# Mutational analysis of a minibinder against a Thermosynechococcus UPF0033 protein

The target is a UPF0033 domain-containing protein from Thermosynechococcus, possibly represented here by a single domain. Its site is a helical surface of exposed hydrophobic side chains bordered by basic and polar ones. The binder has 74 residues and meets this surface with two helices.

Target sequence: METLDLRGTPCPLNFVRTKLRLQQLPPQQPLEVWLDAGEPIEQVPDSLRMAGYEVLRIEPRQDYFALQVQRPA

Starting binder: MRRRPSRRRLRRYRRMLQAFIRAERRERRRLRRVRRGGDAGDPEAAEAIRELEELIAVLEELIEEVREKLAAMA

A model of the two together, with the target as the first chain:
């Protein structure tokens, strides 16, 4: 699974960079994105859902969150 | 037949639009600085320019998509 580290990247650039990477992947190819707590994990998953992406899982890590997201079929 | 969008959804799209416009302005300023400060042929500067250009292109796409959604809600 491909990983994109966006810790330290503020909204909305973290969402924009996620979208850019997803455009380079086939449909239904999961991307794991690392996001800071607070605004990033509160807003990026919602923004991705609004854009039509599939949010598969949000996994808390020690000091960040791992988001799994993919393009739909 | 289509449901009218709520005021909450309209405000969300307007906030998104403004955030994307501000982000594009910041990234365009950053691109100008990198272009002005880079040595000709510097591969690090060339890579930064490509990355900024790709990011700005996605921002422009998003701005147009949100504008279209807002126009459809009017």
């Amino acid at each position: 699974m491909e990983t994109l580290d966006l810790r330290g990247t503020p909204c909305p650039l973290n969402f924009v960079r996620t979208k850019l990477r997803l455009q380079q992947l086939p449909p239904q190819q999961p991307l794991e994105v690392w996001l800071d707590a607070g605004e990033p994990i509160e807003q990026v998953p919602d923004s991705l859902r609004m854009a039509g992406y599939e949010v598969l899982r949000i996994e808390p890590r020690q000091d960040y969150f791992a988001l799994q997201v993919q393009r739909p079929a | 037949m289509r449901r009218r969008p709520s005021r909450r959804r309209l405000r969300r799209y307007r906030r998104m639009l403004q955030a994307f416009i501000r982000a594009e302005r910041r990234e365009r300023r950053r691109l100008r600085r990198v272009r002005r400060g880079g040595d000709a042929g510097d591969p690090e500067a060339a890579e930064a320019i490509r990355e900024l250009e790709e990011l700005i292109a996605v921002l422009e796409e998003l701005i147009e998509e949100v504008r279209e959604k807002l126009a459809a809600m009017a």

Initially, the binder's first helix lies against target Pro12, Leu13, Phe15, Val16 and Met50, while its second covers target Leu13, Phe15, Val16, Arg17, Lys19, Leu20 and Gln23. All structures and binding outcomes are computational estimates, with no measurement behind them. Each round mutates the working design, meaning the best binder so far, and is compared with it.

Round 1. F20Y+E27Q+L55I is predicted to boost binding and becomes the working design. Binder Tyr20 keeps an aromatic ring against target Pro12 and Phe15 but gives up Val16, and binder Ile55 retains only target Leu13 of the leucine's partners. Binder Gln27 also rests on that nonpolar residue, which may suit a neutral amide better than glutamate, although the three mutations are not separated.

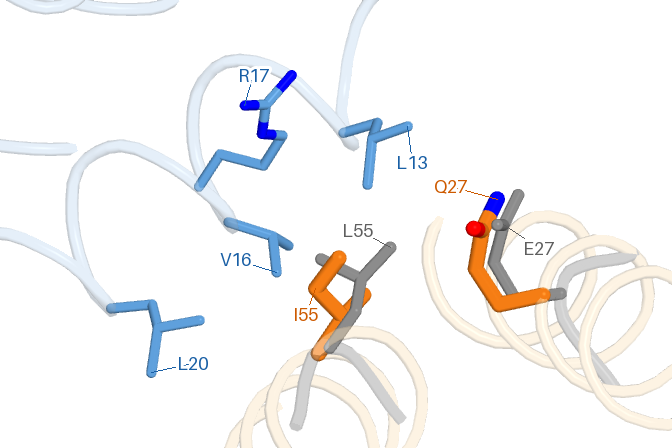
L55I and E27Q beside target Leu13, Val16, Arg17 and Leu20, with old side chains gray, new ones orange and target residues blue. Here and below, any dashes link polar atoms that lie close in one sampled model; only those that persist from model to model count as bonds in the text.

Round 2. With Y20E+E54A+E61D, the modelled interaction gets much weaker. Binder Glu20 only grazes target Pro12 and Leu13, leaving Phe15, and the pose shifts so that binder Arg12 and Met16 lose target Met50. Binder Ala54 still meets target Leu20, while the shortened Asp61 has no steady partner. Replacing a ring with a charge on a hydrophobic patch is a plausible cause.

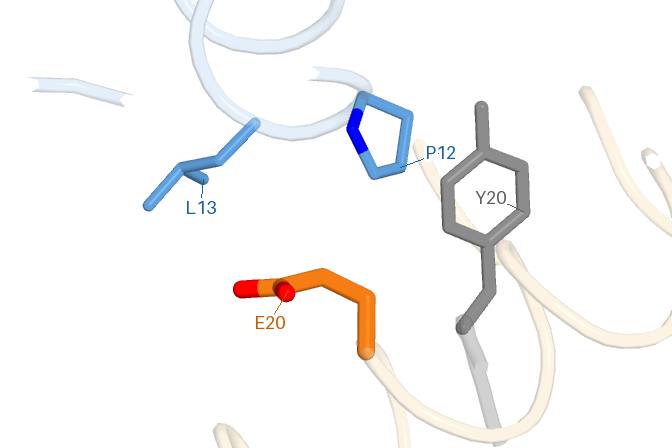
Y20E near target Pro12 and Leu13, with the old binder superimposed on the new pose.

Round 3. A19G+E54A+V58A+E61D ranks about the same and is not kept. Binder Ala58 holds target Leu20 but no longer reaches Val16 or Lys19, and binder Gly19 and Ala54 make only faint contacts. Since E54A and E61D recur here without an overall penalty, Y20E becomes the likelier cause of the previous loss.

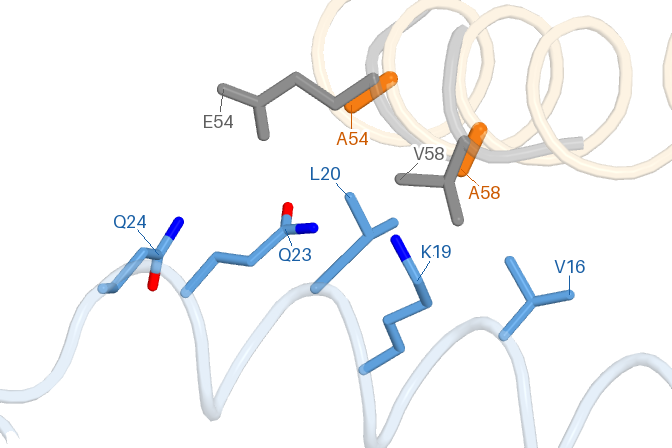
V58A and E54A with target Val16, Lys19, Leu20, Gln23 and Gln24.

Round 4. R9L+Y20F+R26Q+A45V leaves predicted binding essentially unchanged, and the working design stays. Binder Phe20 covers target Pro12 and Phe15 just as tyrosine does, and the other three positions have no lasting target contact. The hydroxyl thus appears dispensable, suggesting that the gain in round 1 owes more to E27Q or L55I.

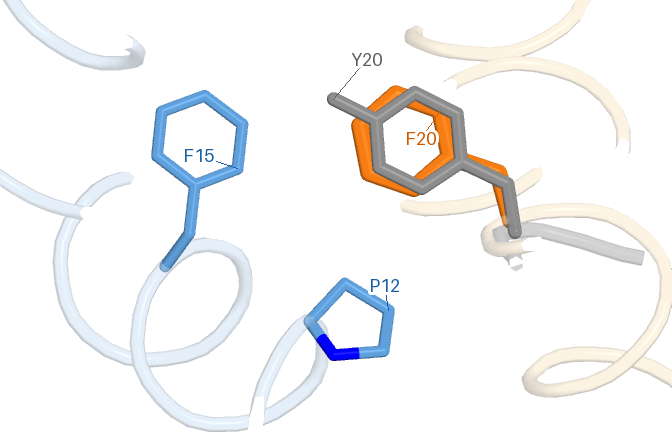
Y20F beside target Pro12 and Phe15.

Round 5. R35K+A40E+A45V makes no appreciable difference to the ranking and is set aside. These binder positions lie in the first helix, the loop and the second helix, respectively. None engages the target steadily before or after mutation, consistent with the neutral result.

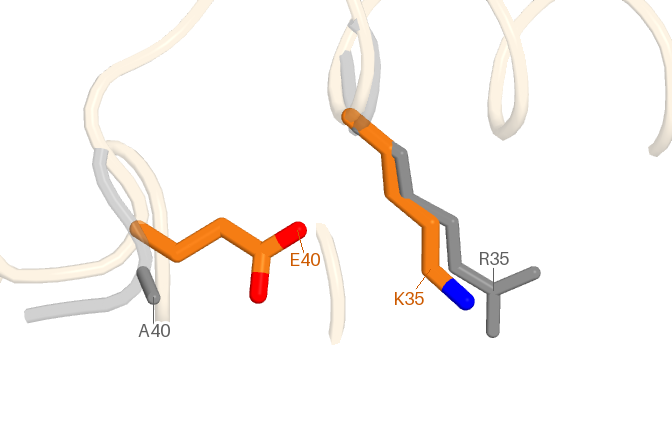
R35K and A40E, with no target residue near enough to be drawn.

Round 6. G38Q+E44A+E54G+E68A is predicted to stabilize the complex and is carried forward. The mutated residues' contacts do not explain the gain: binder Gly54 merely brushes target Leu20, where glutamate packed, and the other three lie outside the interface. Binder Arg12 also loosens from target Met50. In this model, binder Glu51 forms a salt bridge with target Arg17, and binder Glu61 pairs with target Lys19 while hydrogen bonding to Gln23.

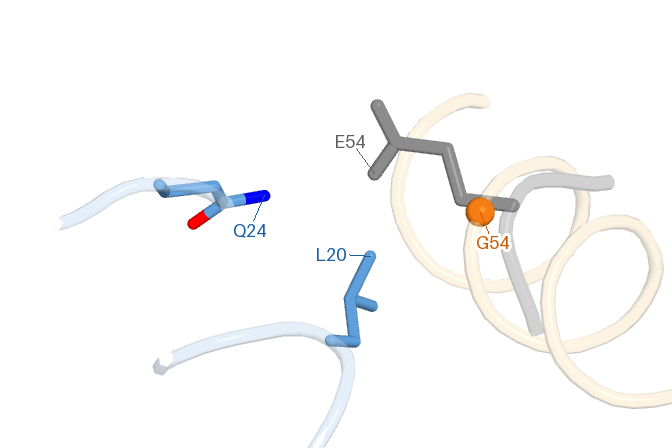
E54G next to target Leu20 and Gln24.

Round 7. M16L+V58K+E61K ranks far worse than the new working design and yields no reliable pose. Binder Val58 normally sits among target Val16, Lys19 and Leu20, with binder Glu61 neutralizing that same lysine. Two added positive charges here would probably repel it. Any effect of M16L, near target Met50, cannot be distinguished.

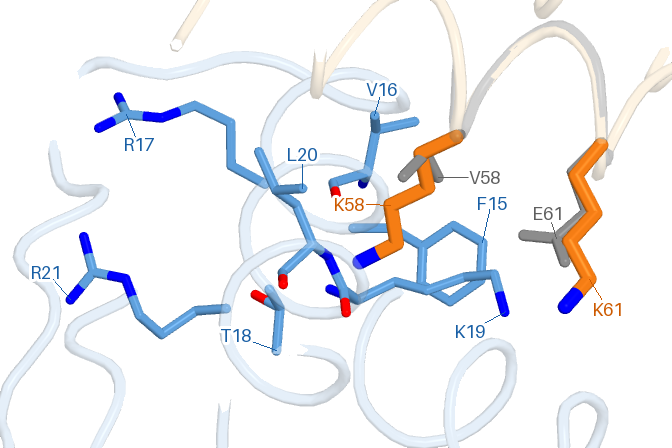
V58K and E61K laid onto the earlier design's pose, with target residues Phe15 through Arg21.

Round 8. G54V+I55W+L62R is predicted to diminish binding sharply. The binder cannot be placed with confidence, so only the former contacts offer clues. Tryptophan may be too large where binder Ile55 meets target Leu13 and Arg17, and arginine puts a positive charge where binder Leu62 lies against target Phe15 and Lys19.

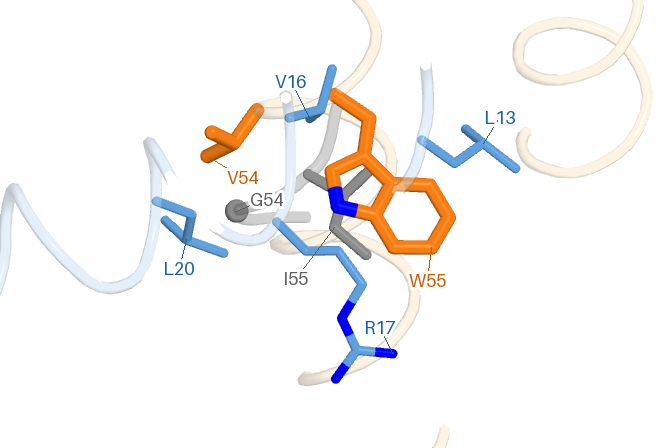
I55W and G54V with target Leu13, Val16, Arg17 and Leu20.

Round 9. The modelled interaction gets far weaker with M16V+I55F+L59Q+E61F. The binder adopts a different pose, its Val16 reaching target Asp46 and Met50 and its Phe55 trading target Arg17 for Pro10. Binder Gln59 meets target Pro12 instead of Val16, and binder Phe61 forms neither of the glutamate's polar bonds. Putting a polar group at a hydrophobic contact, and the reverse, probably mismatches both surfaces.

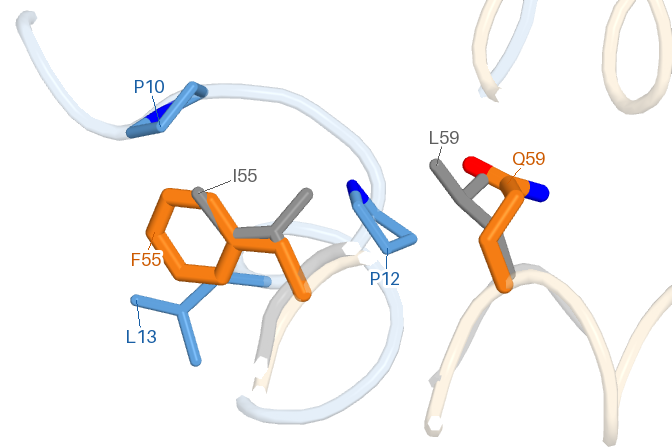
I55F and L59Q near target Pro10, Pro12 and Leu13, with the old binder overlaid on the new pose.

Round 10. R12Q+I55N+L59M+E61Q ranks worse. Binder Asn55 only skims the surface where isoleucine packed, and binder Gln61 keeps the hydrogen bond to target Gln23 but lacks the charge to pair with Lys19. Either loss could contribute. Binder Met59 preserves the contact with target Val16, and R12Q removes only a marginal one with target Met50.

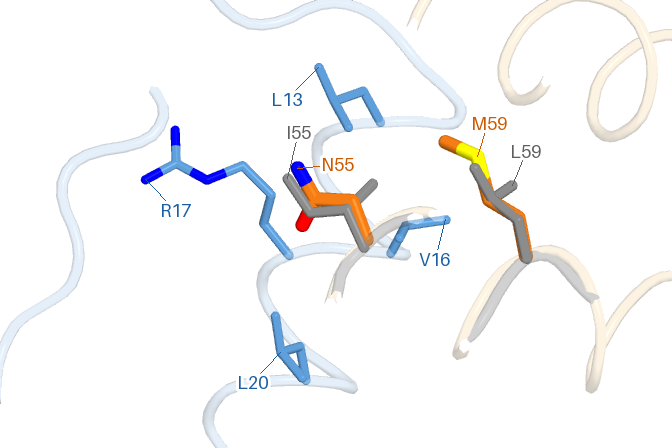
I55N and L59M beside target Leu13, Val16, Arg17 and Leu20.

Round 11. A23P+L59I+L62F is predicted to destabilize the complex greatly. The pose shifts, bringing binder Phe62 against target Ser47, Met50 and Ala51 and extending binder Ile59 to target Pro12. Meanwhile, binder Gln27, Ile55 and Glu61 lose target Leu13, Arg17 and Gln23, respectively. Binder Pro23 does pack against target Pro12, but proline lacks a backbone amide hydrogen and may distort the first helix.

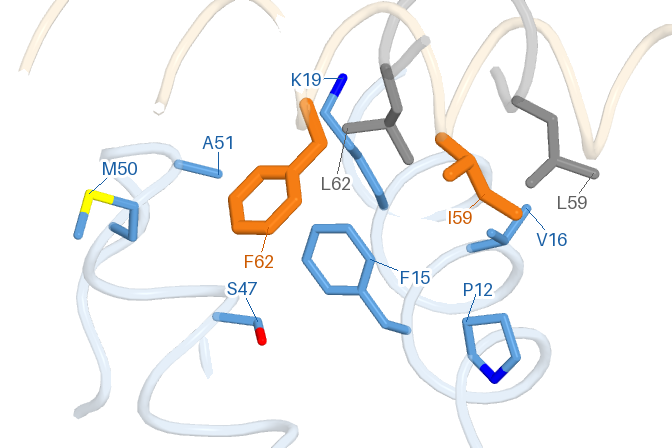
L62F and L59I among target Pro12, Phe15, Val16, Lys19, Ser47, Met50 and Ala51.

Round 12. E51Q+V58I+L62K ranks far worse, with no dependable model of the complex. E51Q removes the charge that pairs with target Arg17, and V58I adds bulk near target Val16 and Leu20. L62K, like the earlier arginine, introduces a cation near target Phe15 and Lys19, which may be unfavorable beside both.

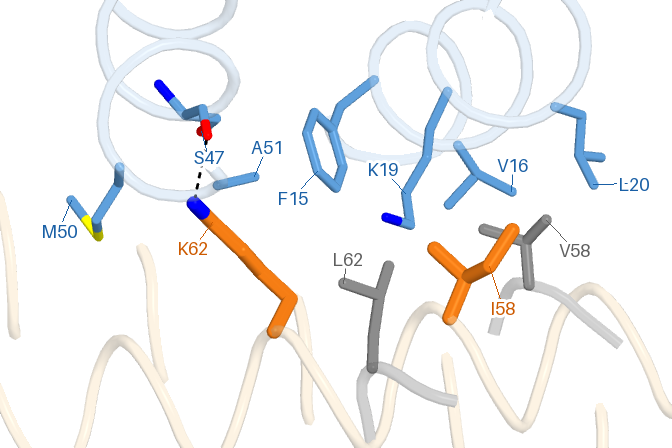
V58I and L62K with nearby target residues including Phe15, Val16, Lys19 and Leu20.

Round 13. R12N+Y20M+I55Y is predicted to diminish binding. In a shifted pose, binder Asn12 hydrogen bonds to target Asp46 and the Glu42 backbone, and binder Met20 covers target Pro12 and Phe15. Binder Tyr55 keeps target Leu13 but not Arg17, which also loses its salt bridge, and binder Val58 leaves target Val16. The new contacts on the first helix apparently fail to repay the losses on the second.

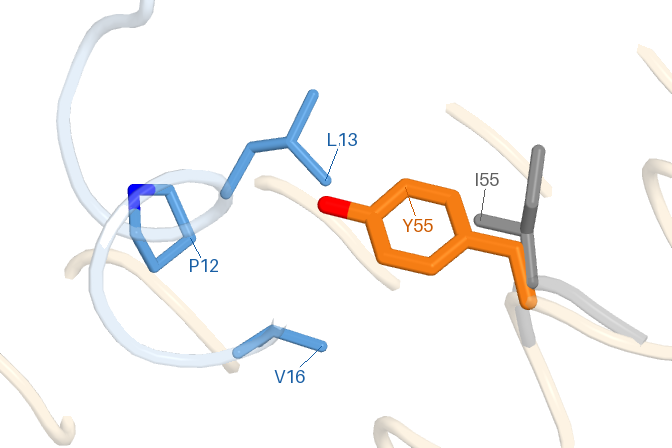
I55Y near target Pro12, Leu13 and Val16, with the old binder aligned to the new pose.

Round 14. With Q27R+E51K+L59F, the modelled interaction becomes much weaker and the pose is uncertain. Binder Lys51 would face target Arg17 with a like charge, and binder Arg27 would add another cation near target Leu13. Phenylalanine may also crowd the spot where binder Leu59 rests on target Val16.

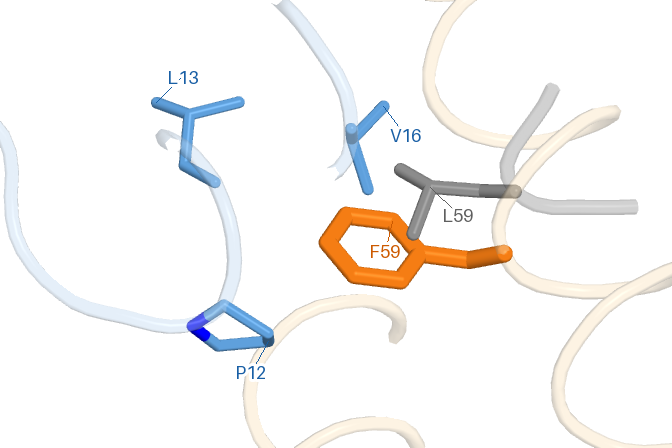
L59F with target Pro12, Leu13 and Val16.

Round 15. R12Y+M16V+Y20W+Q27F is predicted to destabilize the complex severely, and no trustworthy pose emerges. All four mutations alter the face of the first helix that meets target Met50, Pro12 and Leu13. Three bulky aromatics may simply not fit, however hydrophobic those partners are, and valine is less favorable in a helix than methionine.

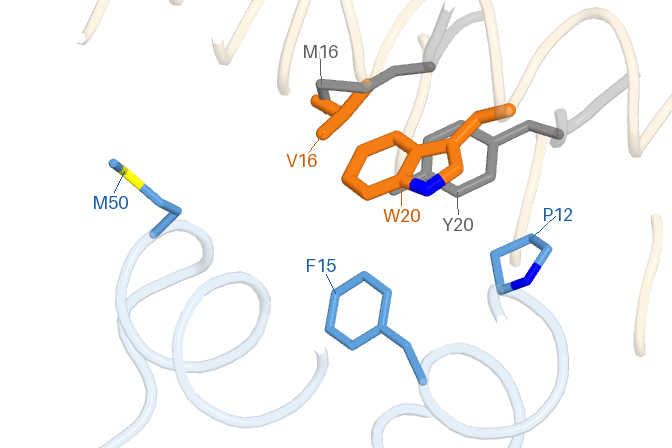
Y20W and M16V with target Pro12, Phe15 and Met50.

Round 16. Y20E+L59H+E61L+L62T ranks far worse and leaves the binder's placement unresolved. More polar side chains replace the three that cover target Pro12, Val16 and Phe15, while leucine replaces the glutamate bonded to target Lys19 and Gln23. The likely problem is a pattern of polarity opposite to the target's.

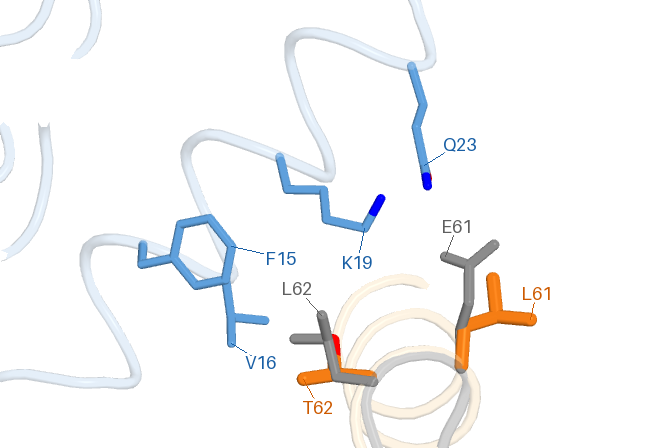
L62T and E61L placed on the earlier design's pose, near target Phe15, Val16, Lys19 and Gln23.

Round 17. Q27D+I55S+L62M is predicted to diminish binding greatly. Binder Asp27 and Ser55 both leave target Leu13, and binder Met62 keeps target Phe15 but exchanges Lys19 for Met50 and Ala51. The salt bridge to target Arg17 and hydrogen bond to Gln23 disappear. Short polar side chains seem a poor cover for the target leucine, and new bonds to target Asp46 and Ser47 do not appear to compensate.

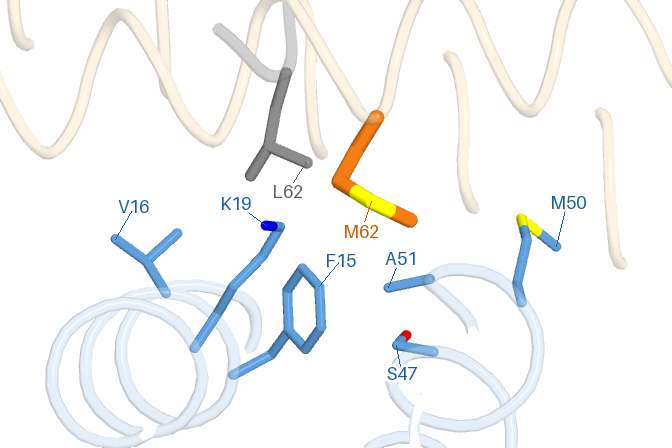
L62M among target Phe15, Val16, Lys19, Ser47, Met50 and Ala51.

The best design overall comes from round 6. It carries F20Y+E27Q+G38Q+E44A+E54G+L55I+E68A, ranks better than the starting binder and has a confidently predicted interface.

Final binder: MRRRPSRRRLRRYRRMLQAYIRAERRQRRRLRRVRRGQDAGDPAAAEAIRELEGIIAVLEELIEEVRAKLAAMA

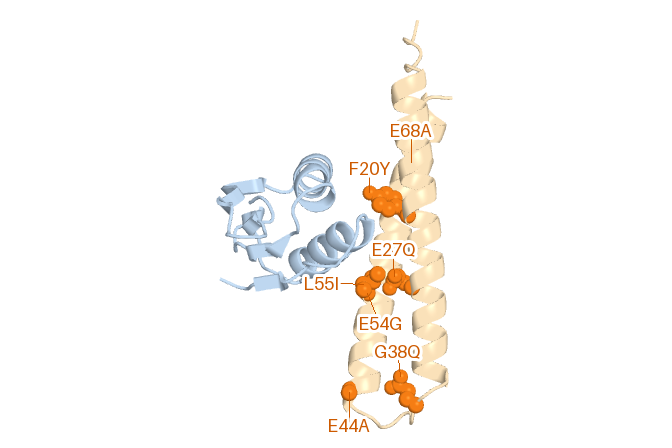
The final complex, with the target pale blue, the binder pale orange and side chains that differ from the start shown as orange spheres.

The predictions favor a binder whose second helix presents moderately sized aliphatic side chains: Ile55 against target Leu13 and Arg17, Val58 against target Val16, Lys19 and Leu20, Leu59 against target Val16, and Leu62 against target Phe15 and Lys19. Binder Glu51 and Glu61 flank this strip and complement target Arg17 and Lys19. On the first helix, the models prefer tyrosine or phenylalanine at position 20, over target Pro12, and retain neutral glutamine at 27, beside target Leu13. Small residues are tolerated at binder positions 54 and, in one combination, 58.

The predictions disfavor positive charges at binder positions 51, 58, 61 and 62, aromatic or polar replacements at 55, 59 and 62, glutamate at 20, and proline within the first helix. Because the mutations come in groups, each of these preferences is an inference. Variants that gain contacts around target Asp46 and Ser47 while giving up those near Leu13 and Arg17 consistently rank worse, so the models favor keeping the hydrophobic patch covered and its basic border paired with acidic side chains.